The starting design is a 67-residue minibinder that lays two helices against an exonuclease domain-containing protein from Eggerthellaceae.

Target sequence: MDGYLFLDVEWADAKRHICSIAYQRTNYDGDLLDSCYQLVNPLCDFDPMTQRVHGITEEMVAHEPTFDVVWNEALGGLVESNVVVAHCAKTADCPAIYRSLEYVEIEMPELLYIDTGEMAKRVLGGRKFGLSICCDRYGISLDRHHDALCDTNACRELFWRLAEETEVPAPRPYVFGGGSGRSRGRW

Starting binder sequence: MLTREEKVEFVNEMVDEEFEDFIEYLIDKFEDNNGGKPASDEEIEKIKKYFQPYFEEWKKELLAEIQ

The binder's first helix runs past the target's Trp11, Val53 and Thr91, reaching a loop that carries Gly130. Its second helix meets the target's Ala14, Met49 and Phe176, and both ends of the binder rest on the target's Trp187. All structures and effects here are computed, not measured, and come from comparing modelled interfaces. Swaps are always in the binder, and the partners named for them belong to the target.

Round 1 combines K7S, E18F and D28S. Lys7 lies against Trp187, Glu18 against Thr91, and Asp28 hydrogen-bonds to Leu131 and Ser132. Predicted affinity falls. Phe18 reaches Lys90 and Thr91, but Ser7 lets go of Trp187 and Ser28 loses the Leu131 backbone bond, losses that may add up. The start remains the working design.

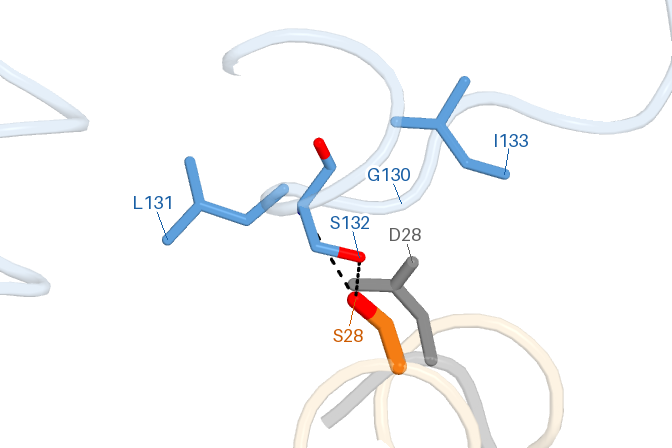
D28S beside the target's Leu131 and Ser132, with the old side chain gray, the new one orange and target residues blue. Dashes in these pictures mark polar contacts in a single prediction; the text counts only contacts that most of the models share.

Round 2 tries F10Y, D21Q and F30L. Phe10 touches Arg184 and Trp187, Asp21 pairs with Lys121, and Phe30 rests on Arg52 and Val53. Predicted binding holds level, so nothing is kept. The binder shifts: Tyr10 retains Trp187, Leu30 comes away and Gln21 finds Thr91, perhaps compensating.

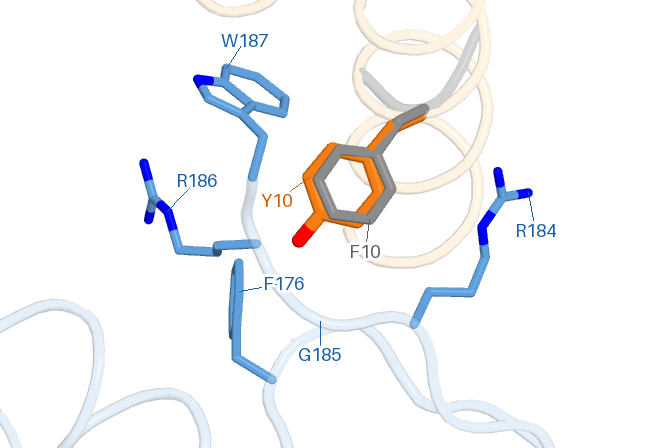
F10Y near the target's Arg184 and Trp187, with the old binder laid onto the new pose.

In round 3, K7D, E61I and E65L replace the lysine on Trp187, a glutamate paired with Arg99 and a glutamate with no steady partner. The modelled interaction is essentially unchanged, as is the working design. Asp7 pairs with Arg186, Ile61 meets Phe176 and Leu65 grazes Trp187, so the Arg99 salt bridge looks replaceable.

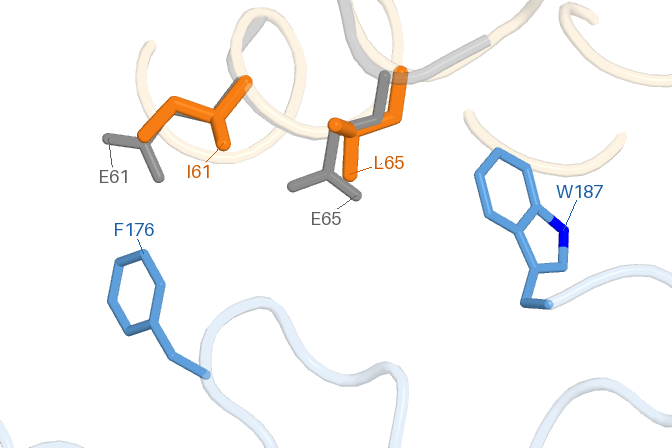
E65L and E61I near the target's Phe176 and Trp187, with the poses overlaid.

Round 4 brings K7H, V11I and Y54N. Lys7 contacts Trp187, Val11 just brushes it, and Tyr54 covers Ala14 and Lys15. Predicted affinity hardly moves, and the swaps are dropped. His7 keeps Trp187, Ile11 has no lasting contact, and Asn54 hydrogen-bonds to Arg16, possibly offsetting the lost ring.

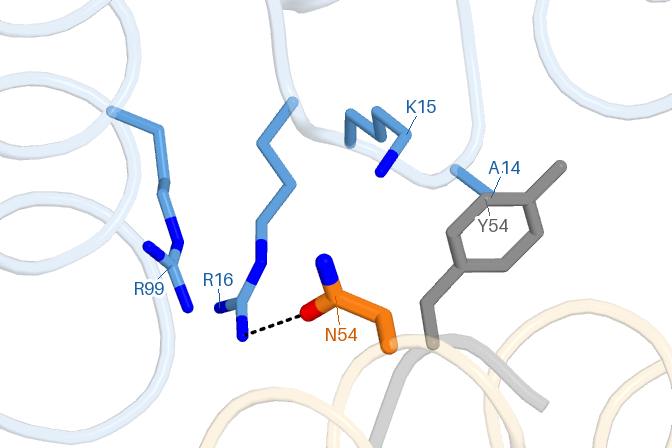
Y54N beside the target's Ala14, Lys15 and Arg16.

Round 5 makes E18K, K29F and E61F. Glu18 touches Thr91, Glu61 pairs with Arg99, and Lys29 forms salt bridges with Asp8, Glu10 and Asp151. The set is predicted to destabilize the complex severely and is discarded. No reliable pose emerges, but a phenyl ring probably suits that acidic cluster poorly, since it cannot balance the charge.

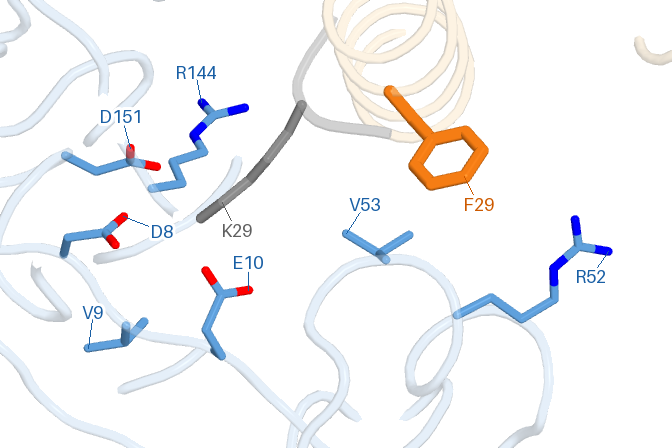
K29F near the target's Asp8, Glu10 and Asp151.

F10Y, F22Y and D32E make up round 6. Phe10 sits on Arg184 and Trp187, Phe22 nestles among Trp11, Arg16 and Thr91, and Asp32 pairs with Arg144. The modelled interaction gets weaker, so the start stays. With the pose uncertain, one can only suspect that Tyr22's hydroxyl lacks room or a partner.

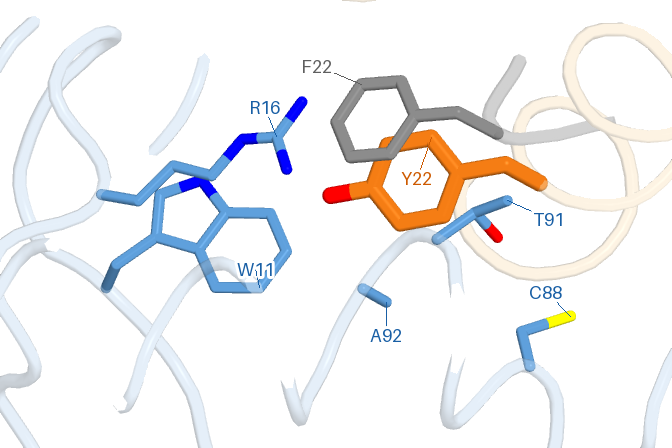
F22Y among the target's Trp11, Arg16 and Thr91.

Round 7 introduces V11L, L62M and I66M. Val11 skims Trp187, Leu62 meets Gly177 and Ile66 leans on Trp187. No real change in binding is predicted, and none is retained. Leu11 sits more fully on Trp187 and the methionines keep the old partners, suggesting tolerance for similar nonpolar groups.

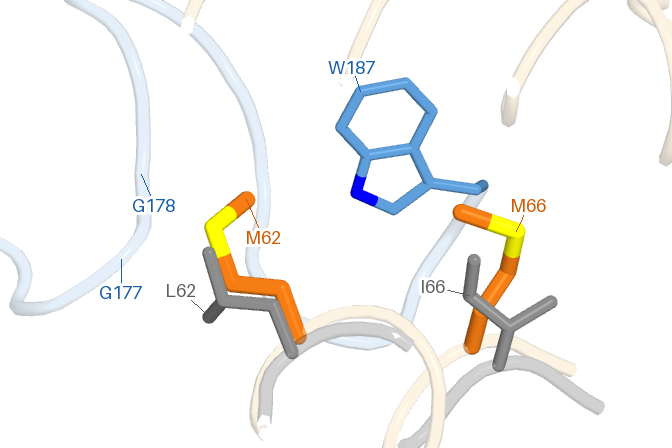
L62M and I66M near the target's Gly177 and Trp187.

Round 8 tests D28F, K46R and I47M. Asp28 bonds to Leu131 and Ser132, while Ile47 and, faintly, Lys46 touch Met49. Predicted affinity stays about even, leaving the working design alone. Phe28 and Arg46 find no steady partners, and Met47 only brushes Met49. A shift brings the binder's Asp21 onto Thr91 and Phe22 onto Ala14, which may make up the difference.

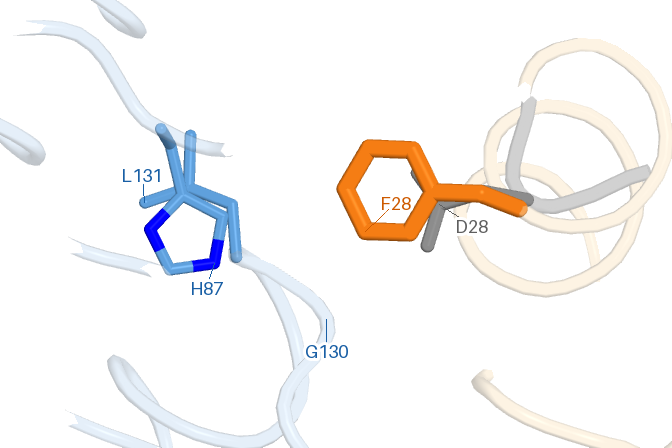
D28F near the target's Gly130 and Leu131, with the poses overlaid.

Round 9 applies E18K, Y25R and Y54T. Glu18 meets Thr91, Tyr25 bonds to Asp8 and lies on His87, Cys88 and Ala92, and Tyr54 covers Ala14 and Lys15. These swaps are predicted to impair binding and are set aside. Arg25 pairs with Asp8 and Asp93, and Lys18 with Glu118, but Lys18 also nears the positive Lys90 and Thr54 scarcely reaches Ala14. Repulsion and lost packing may outweigh the new salt bridges.

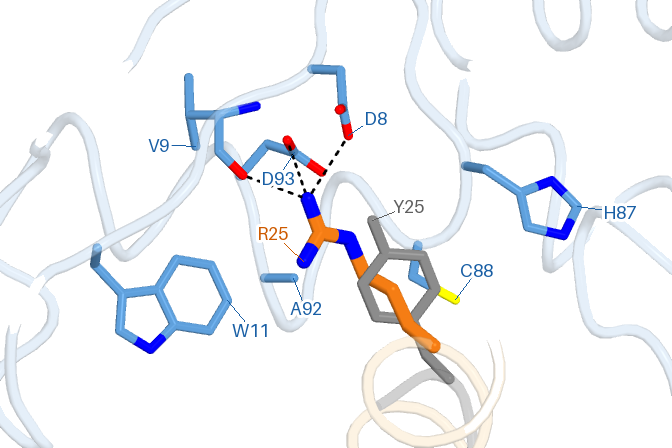
Y25R near the target's Asp8, Cys88 and Asp93.

In round 10 come L2K, Y50E and W58Y. Leu2 touches Trp187, Tyr50 bonds to Ala14 and Asp47 beside Met49, and Trp58 rests on Phe176 and Gly177. Predicted affinity falls, and the start is retained. The pose is unresolved, though Glu50 would plausibly repel Asp47.

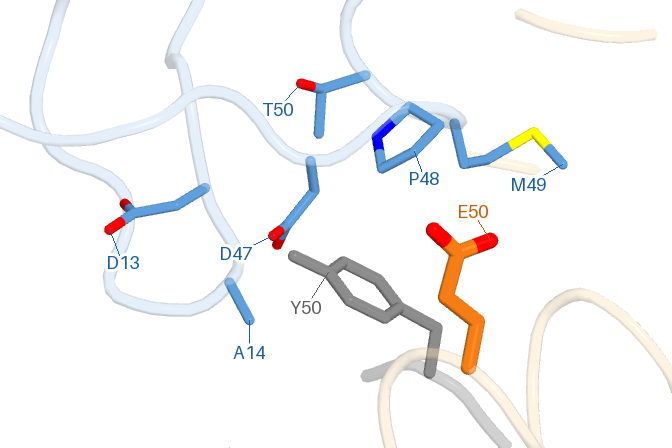
Y50E beside the target's Ala14, Asp47 and Met49.

Round 11 carries E24Y, L26N and F55W. Glu24 contacts Lys128 and Phe129, Leu26 meets Val53, and Phe55 meets Arg16. The modelled interaction weakens, so these are dropped. No dependable pose shows why, but polar asparagine seems a poor neighbour for valine.

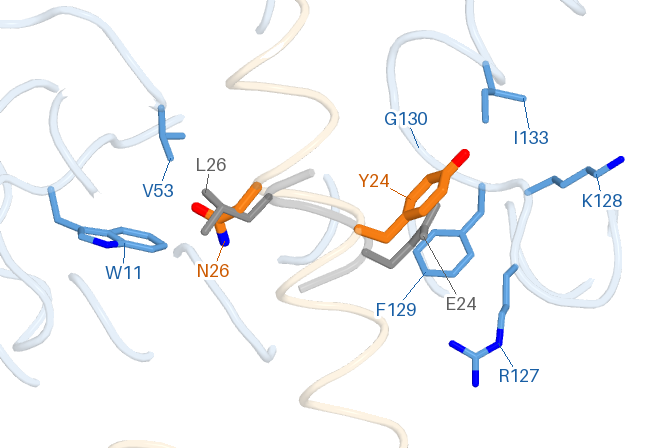
E24Y and L26N near the target's Val53, Lys128 and Phe129.

Round 12 makes D21N, F22A and Q67R. Asp21 contacts Lys121 and Phe129, Phe22 sits by Trp11, Arg16 and Thr91, and Gln67 is free. The trio is predicted to destabilize the complex and is not kept. The placement is uncertain, but together with round 6, this hints that position 22 prefers phenylalanine's size and nonpolar surface.

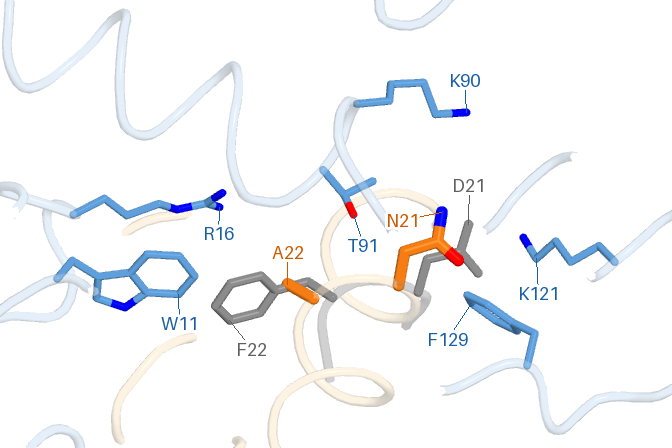
D21N and F22A near the target's Trp11, Thr91 and Lys121, with the variant laid onto the earlier pose.

Round 13 joins N33F, E43A and E61V. Asn33 touches Val53, Glu43 pairs with Arg52, and Glu61 with Arg99. Predicted affinity falls sharply, so the start stands. There is no trustworthy pose. Since round 3 tolerates losing Glu61, crowding by Phe33 or the lost Arg52 pairing seems likelier to matter.

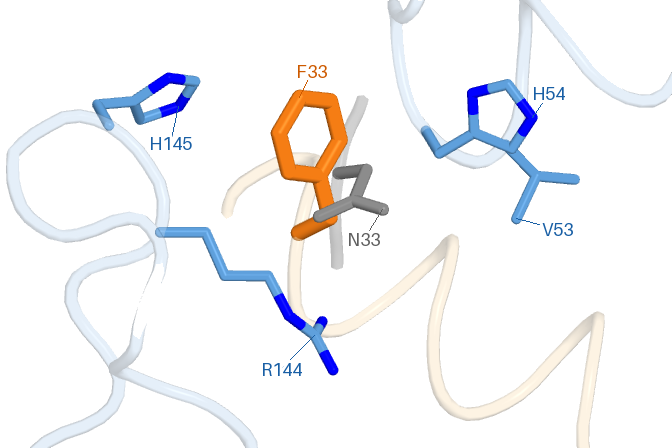
N33F near the target's Val53 and Arg144, with the variant laid onto the earlier pose.

Round 14 uses K29V, I47W and E61L, replacing the lysine in the acidic cluster, the isoleucine on Met49 and the glutamate at Arg99. Binding is predicted to be impaired, and the swaps are discarded. Again the pose is unsettled. As in round 5, removing Lys29's charge is a suspect, though bulky Trp47 could contribute.

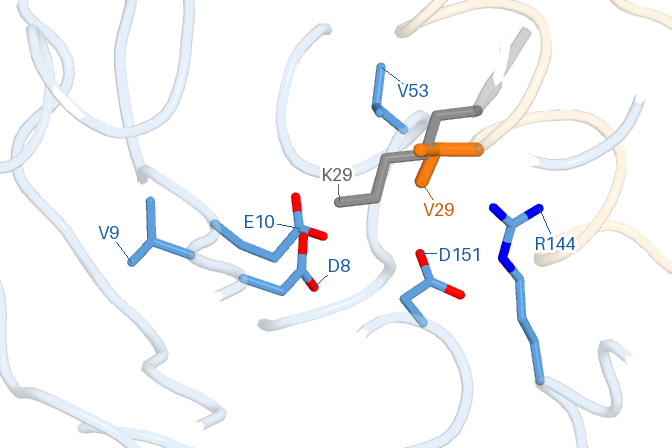
K29V near the target's Asp8, Glu10 and Asp151.

Round 15 tries E18Q, D21W and I27V. Glu18 touches Thr91, Asp21 contacts Lys121 and Phe129, and Ile27 has no steady partner. The modelled interaction gets much stronger, and this becomes the working design. The binder shifts, with Trp21 lying on Lys90 and Thr91 and Gln18 bonding to Arg16 and touching Phe176. The binder's Met14 also reaches Phe176, and its Tyr25 bonds to Glu10. The large ring may favor this new seating, though no swap is isolated.

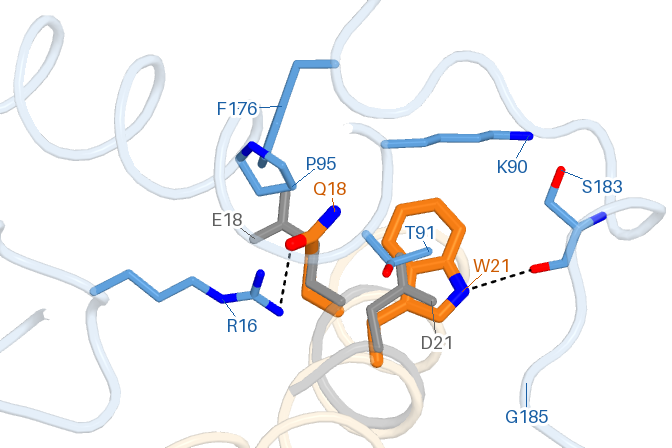
D21W and E18Q near the target's Arg16, Lys90, Thr91 and Phe176, with the poses overlaid.

From there, round 16 adds W21F, L26M and Y50H. Trp21 covers Lys90 and Thr91, Leu26 now only grazes Val53, and Tyr50 bonds to Asp47 beside Met49. Predicted affinity rises, and all three carry forward. Phe21 keeps Thr91, His50 preserves the tyrosine's contacts, and Met26 spreads across Met49, Thr50 and Val53. Methionine's flexible reach probably fills this patch better.

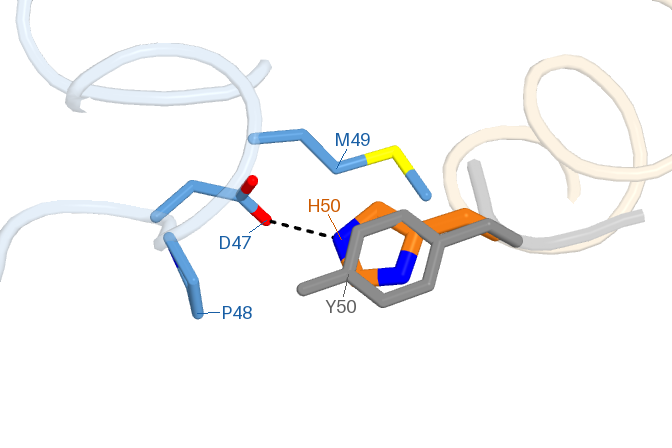
Y50H beside the target's Asp47 and Met49.

Round 17 combines F10Y, D32E and G36N. Phe10 rests on Gly177 and Trp187, Asp32 touches Ser132 and pairs with Arg144, and Gly36 has no steady partner. The set is predicted to stabilize the complex and joins the working design. Tyr10 keeps only Gly177. The longer Glu32 retains Arg144 and adds backbone bonds to Leu131 and Ser132, while Asn36 bonds to Ser132 and Asp136 and touches Ile133. This polar network likely explains the gain. F10Y and D32E also appear in round 6, so their companions or the pose evidently matter.

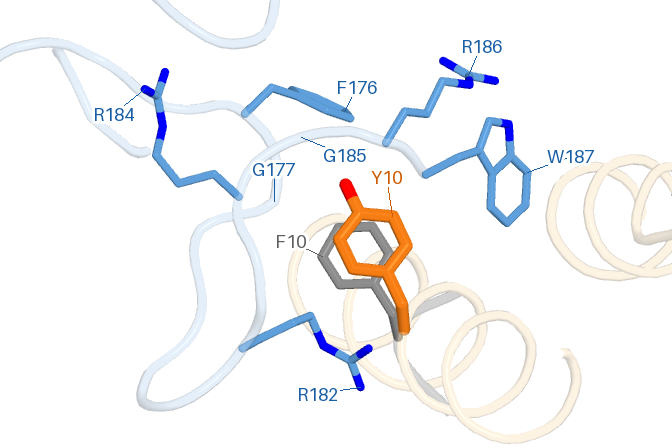
F10Y near the target's Gly177 and Trp187.

Round 18 makes E9K, Y25A and N33L. Glu9 touches Arg182, Tyr25 bonds to Glu10 and lies on Trp11 and Val53, and Asn33 skims Arg52, Val53 and Arg144. Predicted binding is little changed, so the working design stays. Lys9 comes away and Ala25 keeps only Trp11, but Leu33 settles on Arg52 and Val53, perhaps compensating.

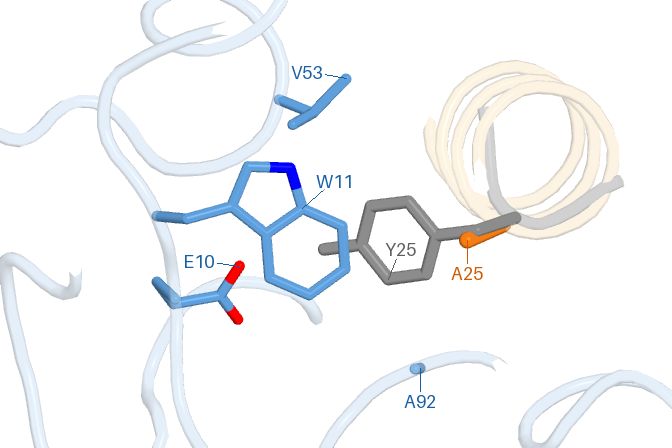
Y25A near the target's Glu10, Trp11 and Val53.

The best design overall comes from round 17, with a confidently modelled interface and predicted binding far stronger than the start's. It carries F10Y, E18Q, D21F, L26M, I27V, D32E, G36N and Y50H.

Final binder sequence: MLTREEKVEYVNEMVDEQFEFFIEYMVDKFEENNGNKPASDEEIEKIKKHFQPYFEEWKKELLAEIQ

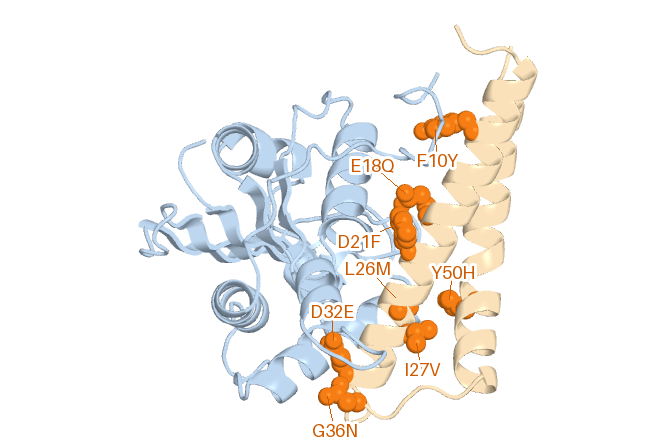
The final complex, with the target pale blue, the binder pale orange and side chains that differ from the start as orange spheres.

Although swaps were only tried in groups, the predictions favor a nonpolar centre: an aromatic ring at binder position 21 on the target's Thr91, phenylalanine at 22 by Trp11, and methionine at 26 across Met49, Thr50 and Val53. Around it, they favor neutral glutamine at 18, lysine at 29 facing the acidic cluster, glutamate at 32 and asparagine at 36 around Ser132, and a hydrogen-bonding ring at 50 beside Asp47. Contacts with Trp187 appear more forgiving. They argue against a nonpolar residue at 29, alanine or tyrosine at 22, asparagine at 26, and charges that face their own kind, such as lysine at 18 or glutamate at 50.